Variants of a minibinder against a bacterial SCP2 domain-containing protein

The target was an SCP2 domain-containing protein from bacteria.

Target sequence: MTYEEFFSKVKETFMDADVSNITEHLAYQFNITGEAEGIFYVEVKEGKLYVEPYDYHDRDAMFTCSAENLIKIAQGKLDPILAVTLKKLKVDGNIDKALKLKSLIGGKKK

Starting binder sequence: SRAQAEADAQMQRGIRISQETTREYLRDNADDIDEEDLRIIEEVIREFIEWLQSVGRRTGRFTPEILELLRMARELQRMAARIRQ

The predicted pose of the binder on its target:
């Protein structure tokens, strides 16, 4: 799977999230290792979600994982806290802000 | 130092979150857990115990939170052992 195919899938999955109730500014950097290696950021700002294939220097937290594991996390098939425990997801930065990623994944527009 | 105390507090919070999630996972998936995942969990629990003990020795204080985290870590070890049989 290419990075472009991976990123398209992840963006579609994240853009299903309902972020209208999130009033806080959240910025997350993702570093993908192995197959489909690359970067992207996820930002929630003023109730809107942005998923772009660029870095984000002033991020709240940075996540490092494989493409496969990120897809499972984004789909709700792998709990991100469990992923950290199993060493399938590395987290750097503000832990309280990083935990809000779980709420983002659990919130559906529908 | 103040920086060290903040780092210790952040690590203790991370350990608590990890242990609480792991406890739920082991309870809910005892019959269907991946052997590799169980092995990693056991390794991580040992690392938590070692770190928690090192903080208590270094600071001279086993706070109520450190003691509770150690108790929970040992409970997780017992749960993992029961799953292995």
């Amino acid at each position: 799977m290419t990075y472009e195919e991976f990123f398209s899938k992840v963006k579609e999955t994240f853009m299903d999230a309902d972020v209208s109730n999130i009033t806080e500014h959240l910025a997350y950097q993702f570093n993908i290792t192995g197959e489909a290696e690359g970067i992207f950021y996820v930002e929630v700002k003023e109730g809107k979600l942005y998923v772009e294939p660029y870095d984000y220097h002033d991020r709240d937290a940075m996540f490092t994982c494989s493409a496969e594991n990120l897809i499972k996390i984004a789909q709700g098939k792998l709990d991100p806290i469990l992923a950290v425990t199993l060493k399938k997801l590395k987290v750097d930065g503000n832990i309280d802000k990083a935990l809000k990623l779980k709420s983002l994944i659990g919130g559906k527009k529908k | 130092s103040r920086a060290q105390a903040e780092a210790d507090a952040q690590m203790q919070r991370g350990i608590r979150i990890s242990q609480e999630t792991t406890r739920e996972y082991l309870r809910d998936n005892a019959d269907d857990i991946d052997e590799e995942d169980l092995r990693i969990i056991e390794e991580v629990i040992r690392e938590f115990i070692e770190w928690l003990q090192s903080v208590g020795r270094r600071t001279g204080r086993f706070t109520p939170e450190i003691l509770e985290l150690l108790r929970m870590a040992r409970e997780l070890q017992r749960m993992a052992a029961r799953i292995r049989q």

All structures and effects on binding described here were computed, not measured.

1. S18T was predicted to make the binder less potent than the starting design, which served as the first reference. Ser18, on binder helix 1, had hydrogen-bonded to target Thr85, whereas threonine only grazed that residue and target Ile81. The hydroxyl was still there, but the added methyl may have turned it away from its partner.

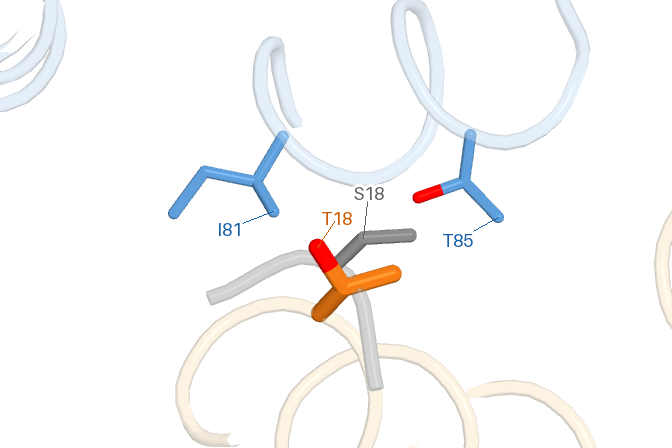
S18T beside target Ile81 and Thr85, with the old side chain gray, the new one orange and target residues blue. The close-ups each come from a single predicted structure, whose polar contacts are dashed; the text goes by what most predictions agree on, which may be fewer bonds.

2. With L38I applied, binding was presumably reduced. Leu38, on binder helix 2, had made no steady contact with the target, yet the variant could not be placed reliably. The contacts did not explain this, although β-branched isoleucine generally suits a helix less well than leucine.

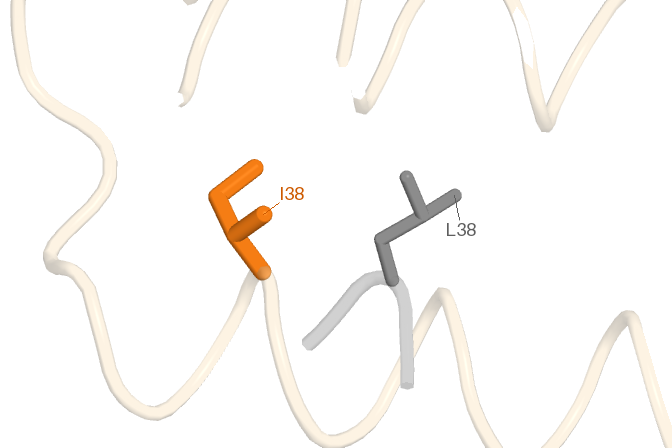
L38I, with no target residue near enough to be drawn.

3. Predicted binding improved after F48W. Phe48, on binder helix 2, had not engaged the target consistently, while tryptophan rested against target Thr85. The larger indole probably bridged a gap that the phenyl ring could not. This variant became the reference.

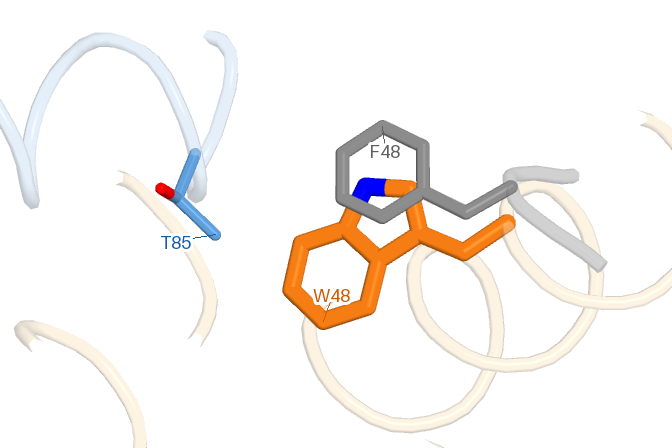
F48W beside target Thr85.

4. R13Y+I41E was expected to leave the binder far less potent. Binder Arg13 had formed a salt bridge from helix 1 to target Asp96, and Ile41 had packed from helix 2 against target Leu86. The variant had no dependable binding mode. Losing the ion pair or putting a carboxylate against leucine could each have been costly, but the trial did not separate them.

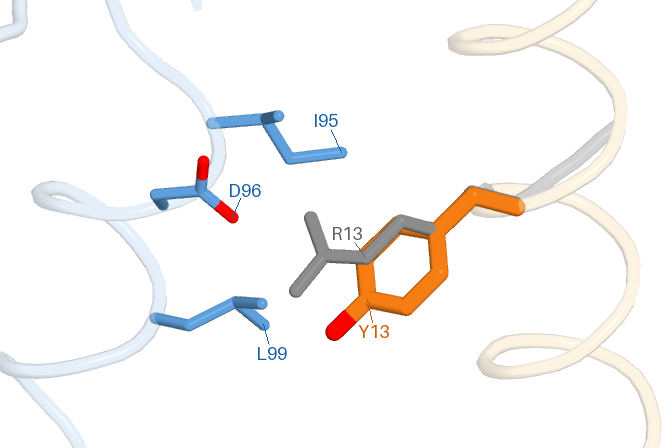
R13Y laid onto the reference pose, with target Ile95, Asp96 and Leu99.

5. With I40T+V44A, modelled binding was greatly enhanced. On binder helix 2, Thr40 kept isoleucine's contact with target Leu86 and added Lys87, while Ala44 only brushed target Thr85, where valine had brushed Lys87 too. On helix 1, Ser18 lost its hydrogen bond, but Gln10 gained one to the backbone of target Ile95 and packed against Asp96, and binder Met11 met Ile95. The smaller side chains may have let the binder settle differently, though neither could be credited alone. Both were carried forward.

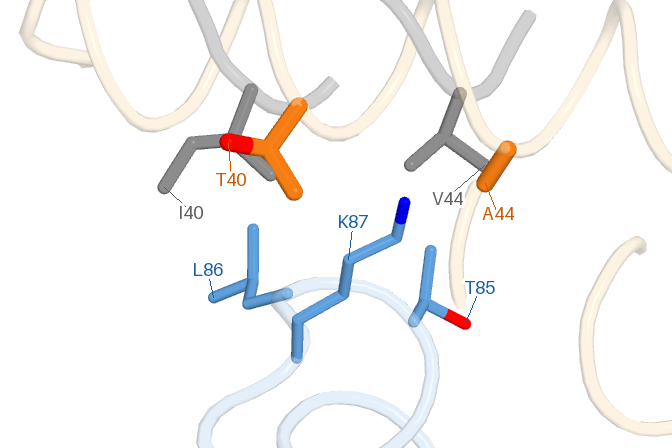
I40T+V44A with target Thr85, Leu86 and Lys87.

6. Computed binding fell sharply after T22W. Thr22, on binder helix 1, had only skimmed target Thr85, and with tryptophan no convincing complex emerged. There was probably too little room for an indole, however light the original contact.

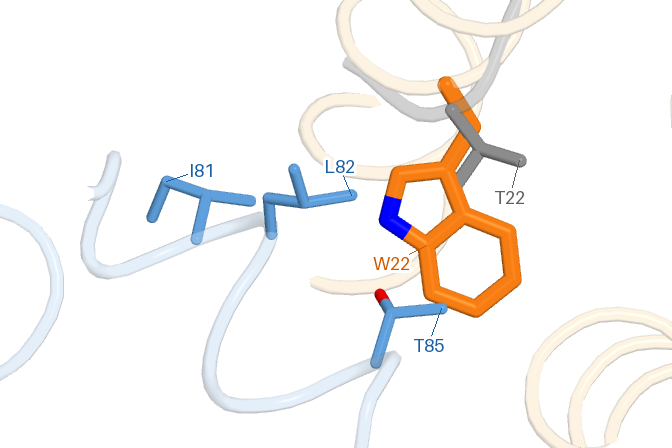
T22W laid onto the reference pose, with target Ile81, Leu82 and Thr85.

7. D37W was predicted to lower the binder's potency. Asp37, on binder helix 2, had packed against target Leu86 and paired with Lys88. Tryptophan spread across target Leu78, Leu82, Leu86 and Lys88, but the salt bridge disappeared, as did the distant contact of binder Met11 with target Ile95. Accommodating the ring may have shifted the rest of the binder.

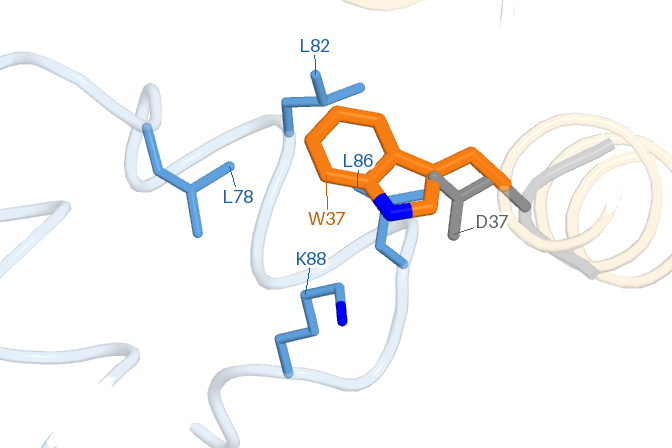
D37W among target Leu78, Leu82, Leu86 and Lys88.

8. With Y25Q in place, expected binding was much reduced. Glutamine still reached target Leu82 from binder helix 1, as tyrosine had, but binder Gln10 lost its hydrogen bond and its contact with target Asp96, and Met11 left target Ile95. The broad aromatic face on leucine perhaps helped to position the whole helix.

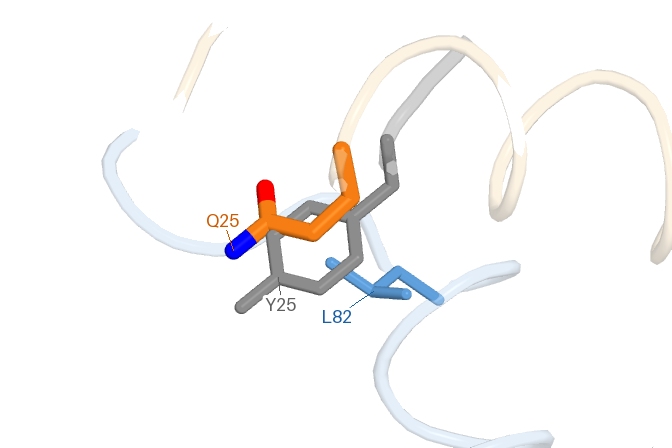
Y25Q beside target Leu82.

9. Predicted binding was about the same after D37E, and the reference stood. Glutamate kept the packing against target Leu86 but, despite its charge, did not retain the salt bridge to Lys88. That ion pair seemed to contribute little.

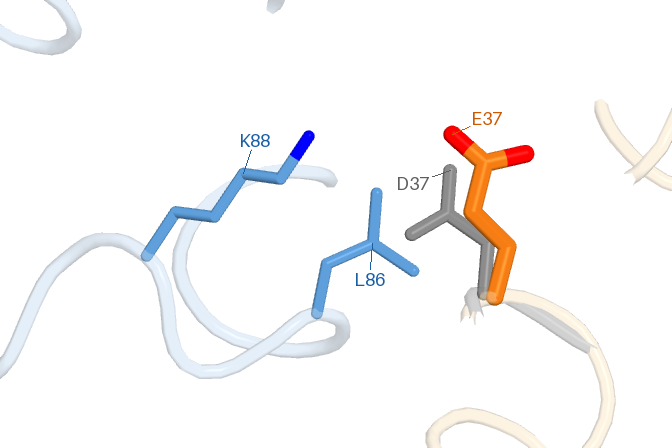
D37E with target Leu86 and Lys88.

10. I17W+Y25T made for a far weaker binder in the predictions. On helix 1, Trp17 lay against target Ile81 and Leu99 just as isoleucine had, and Thr25 still met target Leu82. However, binder Thr21 traded target Ile81 for Asp79, and Met11 lost target Ile95. Added bulk at 17, the missing ring at 25, or both may have displaced the helix.

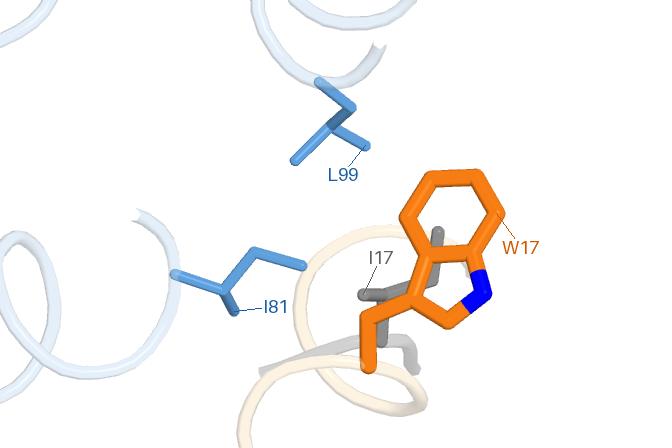
I17W with target Ile81 and Leu99.

11. With I41M applied, binding was presumably maintained, and the mutation was not kept. Methionine covered target Leu86 as isoleucine had, suggesting that another nonpolar side chain of similar size could do the same job.

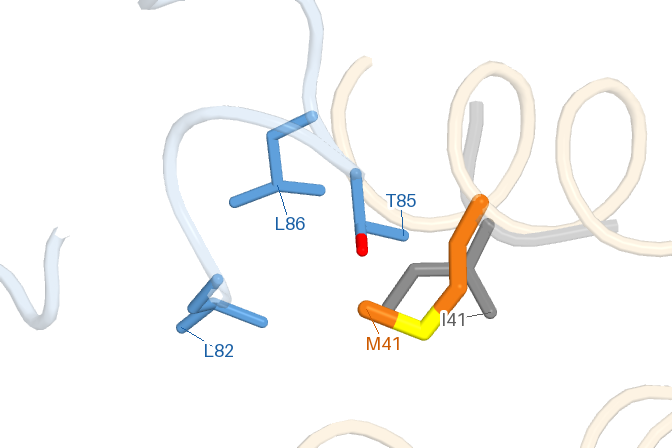
I41M near target Leu82, Thr85 and Leu86.

12. Modelled binding declined after T21E+Y25E. Thr21, on binder helix 1, had packed against target Ile81 and Leu82. Glutamate kept both and gained a salt bridge to target Lys102, but also pressed against the like-charged Asp79. Binder Glu25 stayed on target Leu82. Repulsion, loss of the tyrosine ring, or the two together may have outweighed the new ion pair.

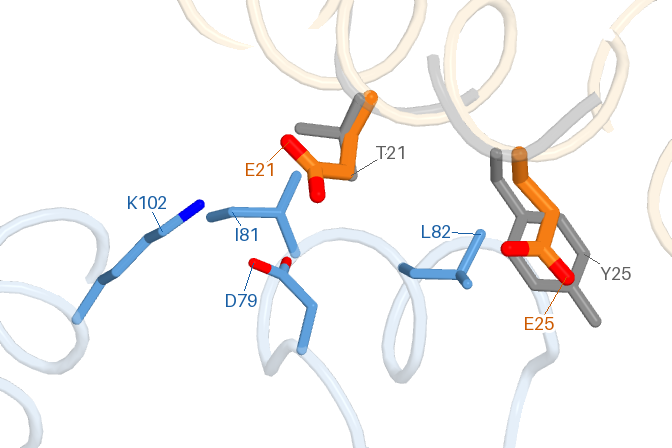
T21E+Y25E with target Asp79, Ile81, Leu82 and Lys102.

13. T22Y was expected to render the binder much less potent. Where threonine had lightly touched target Thr85, tyrosine left the binder's placement uncertain. This echoed the tryptophan result and strengthened the inference that position 22 had no space for a large ring.

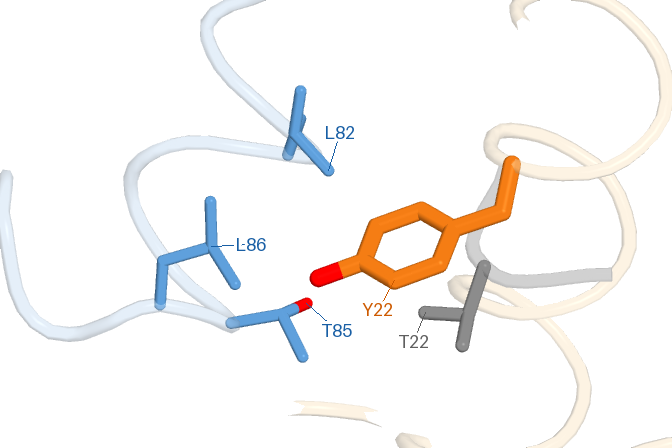
T22Y near target Leu82, Thr85 and Leu86.

14. With T21D, computed binding was reduced. Aspartate stayed against target Ile81 and exchanged packing on Leu82 for a hydrogen bond to its backbone, while binder Met11 lost target Ile95. The new carboxylate sat close to target Asp79, and that repulsion plausibly cost more than the hydrogen bond returned.

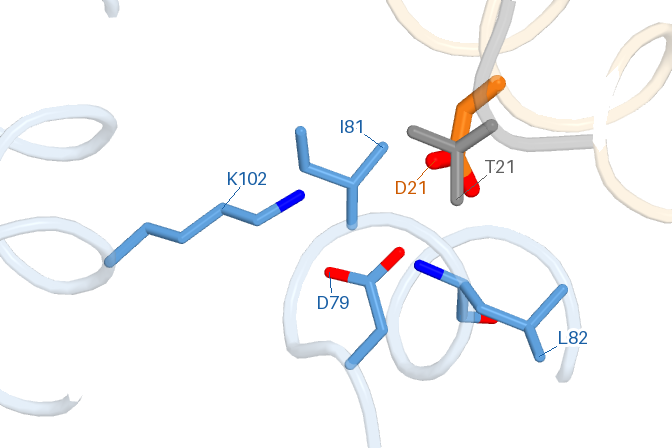
T21D with target Asp79, Ile81, Leu82 and Lys102.

15. Predicted binding weakened after T21S+I45V. Ser21, lacking threonine's methyl, held target Ile81 but not Leu82, and position 45 on binder helix 2 had no stable target contact before or after. Binder Gln10 and Met11 also lost the contacts gained in trial 5. Either mutation could have been responsible, the second perhaps through the binder's own packing.

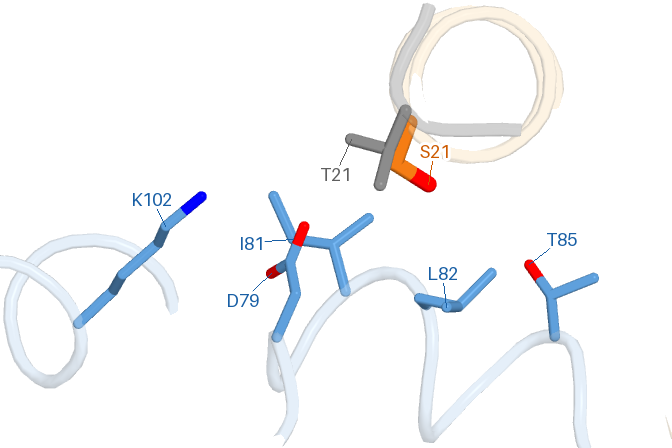
T21S among target Asp79, Ile81, Leu82, Thr85 and Lys102.

16. Q10F was predicted to cost the binder a great deal of potency. Phenylalanine still touched target Ile95 from helix 1, but could not replace glutamine's hydrogen bond to its backbone. Packing on target Asp96 went too, along with the contact from binder Met11. The site appeared to reward a polar amide over extra hydrophobic surface.

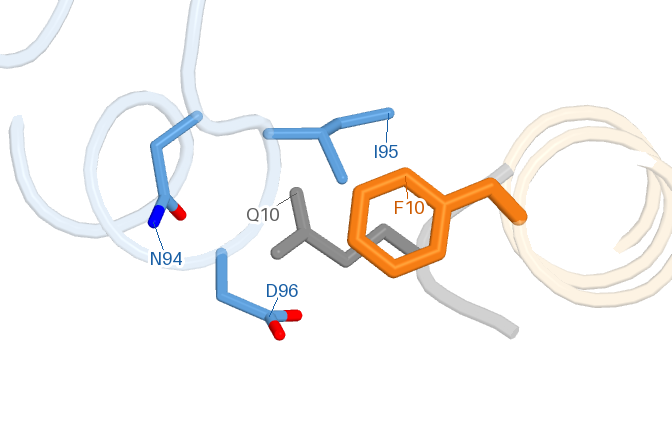
Q10F with target Asn94, Ile95 and Asp96.

17. With I17A applied, modelled binding was enhanced. Isoleucine had contacted target Ile81 and Leu99, whereas alanine reached only Ile81, and binder Thr21 also let go of target Leu82. These losses did not explain the gain, though a small, helix-favoring residue may have helped helix 1 sit more comfortably. This variant became the reference.

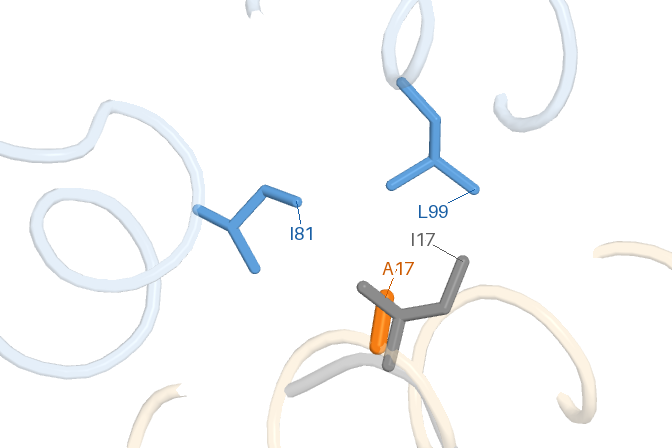
I17A with target Ile81 and Leu99.

18. Expected binding dropped steeply after I41W+A44S. Trp41 added target Thr85 to the existing contact with Leu86, and Ser44 packed against Thr85 and hydrogen-bonded to its backbone, where alanine had hardly reached. Binder Thr21 also met target Asp79, and binder Glu43 paired with target Lys87. The added contacts gave no clear reason for the drop; crowding by the indole or burial of the hydroxyl was possible.

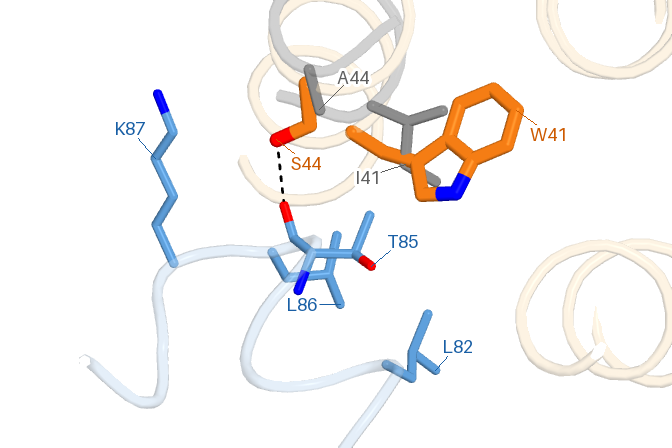
I41W+A44S with target Leu82, Thr85, Leu86 and Lys87.

19. D37N left predicted potency about equal to that of the reference, which was retained. Asparagine stayed against target Leu86 without the salt bridge to Lys88. Together with D37E, this suggested that the charge was dispensable and that the penalty for tryptophan here had come from its bulk.

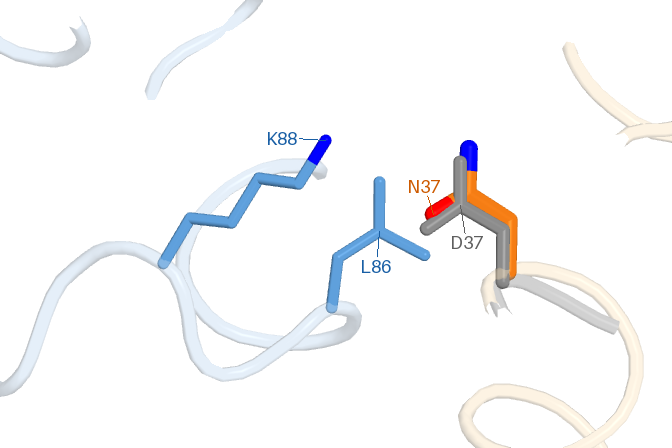
D37N with target Leu86 and Lys88.

The best design overall carried I17A+I40T+V44A+F48W. It was predicted to bind far better than the start, with a confidently modelled interface.

Final binder sequence: SRAQAEADAQMQRGIRASQETTREYLRDNADDIDEEDLRTIEEAIREWIEWLQSVGRRTGRFTPEILELLRMARELQRMAARIRQ

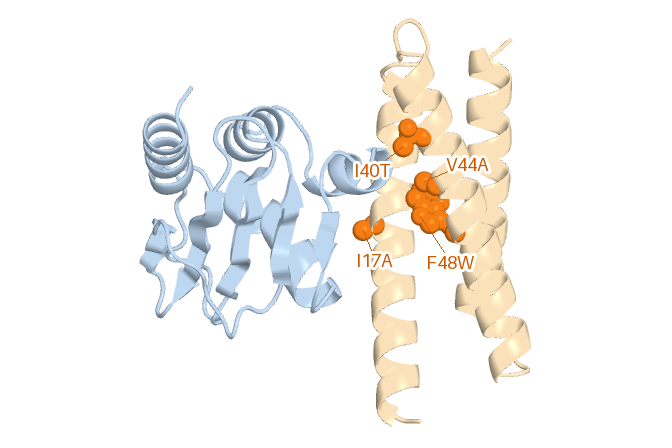
The final complex, with the target pale blue, the binder pale orange and side chains that differ from the start as orange spheres.

The predictions favored a binder that covered the target's hydrophobic Ile81, Leu82, Leu86 and Ile95, with polar contacts alongside. On binder helix 1, that meant glutamine at 10 to hydrogen-bond to the backbone of target Ile95, a small residue at 17 against Ile81, and tyrosine at 25 against Leu82. Threonine remained the preferred residue at 21. Binder Met11 on target Ile95 and binder Arg13 paired with target Asp96 completed this face, although neither was tested alone.

On helix 2, the predictions favored tryptophan at 48 against target Thr85, a medium-sized nonpolar residue at 41 against Leu86, and the compact pairing of binder Thr40 and Ala44. Position 37 accepted aspartate, glutamate or asparagine, and binder Glu47 formed an untested salt bridge with target Lys87. They disfavored large rings at 10, 22 and 37, an acid at 21 beside target Asp79, and even the conservative S18T and L38I. Tryptophan at 17 or 41 and glutamate at 41 also looked unfavorable, but were seen only alongside other mutations.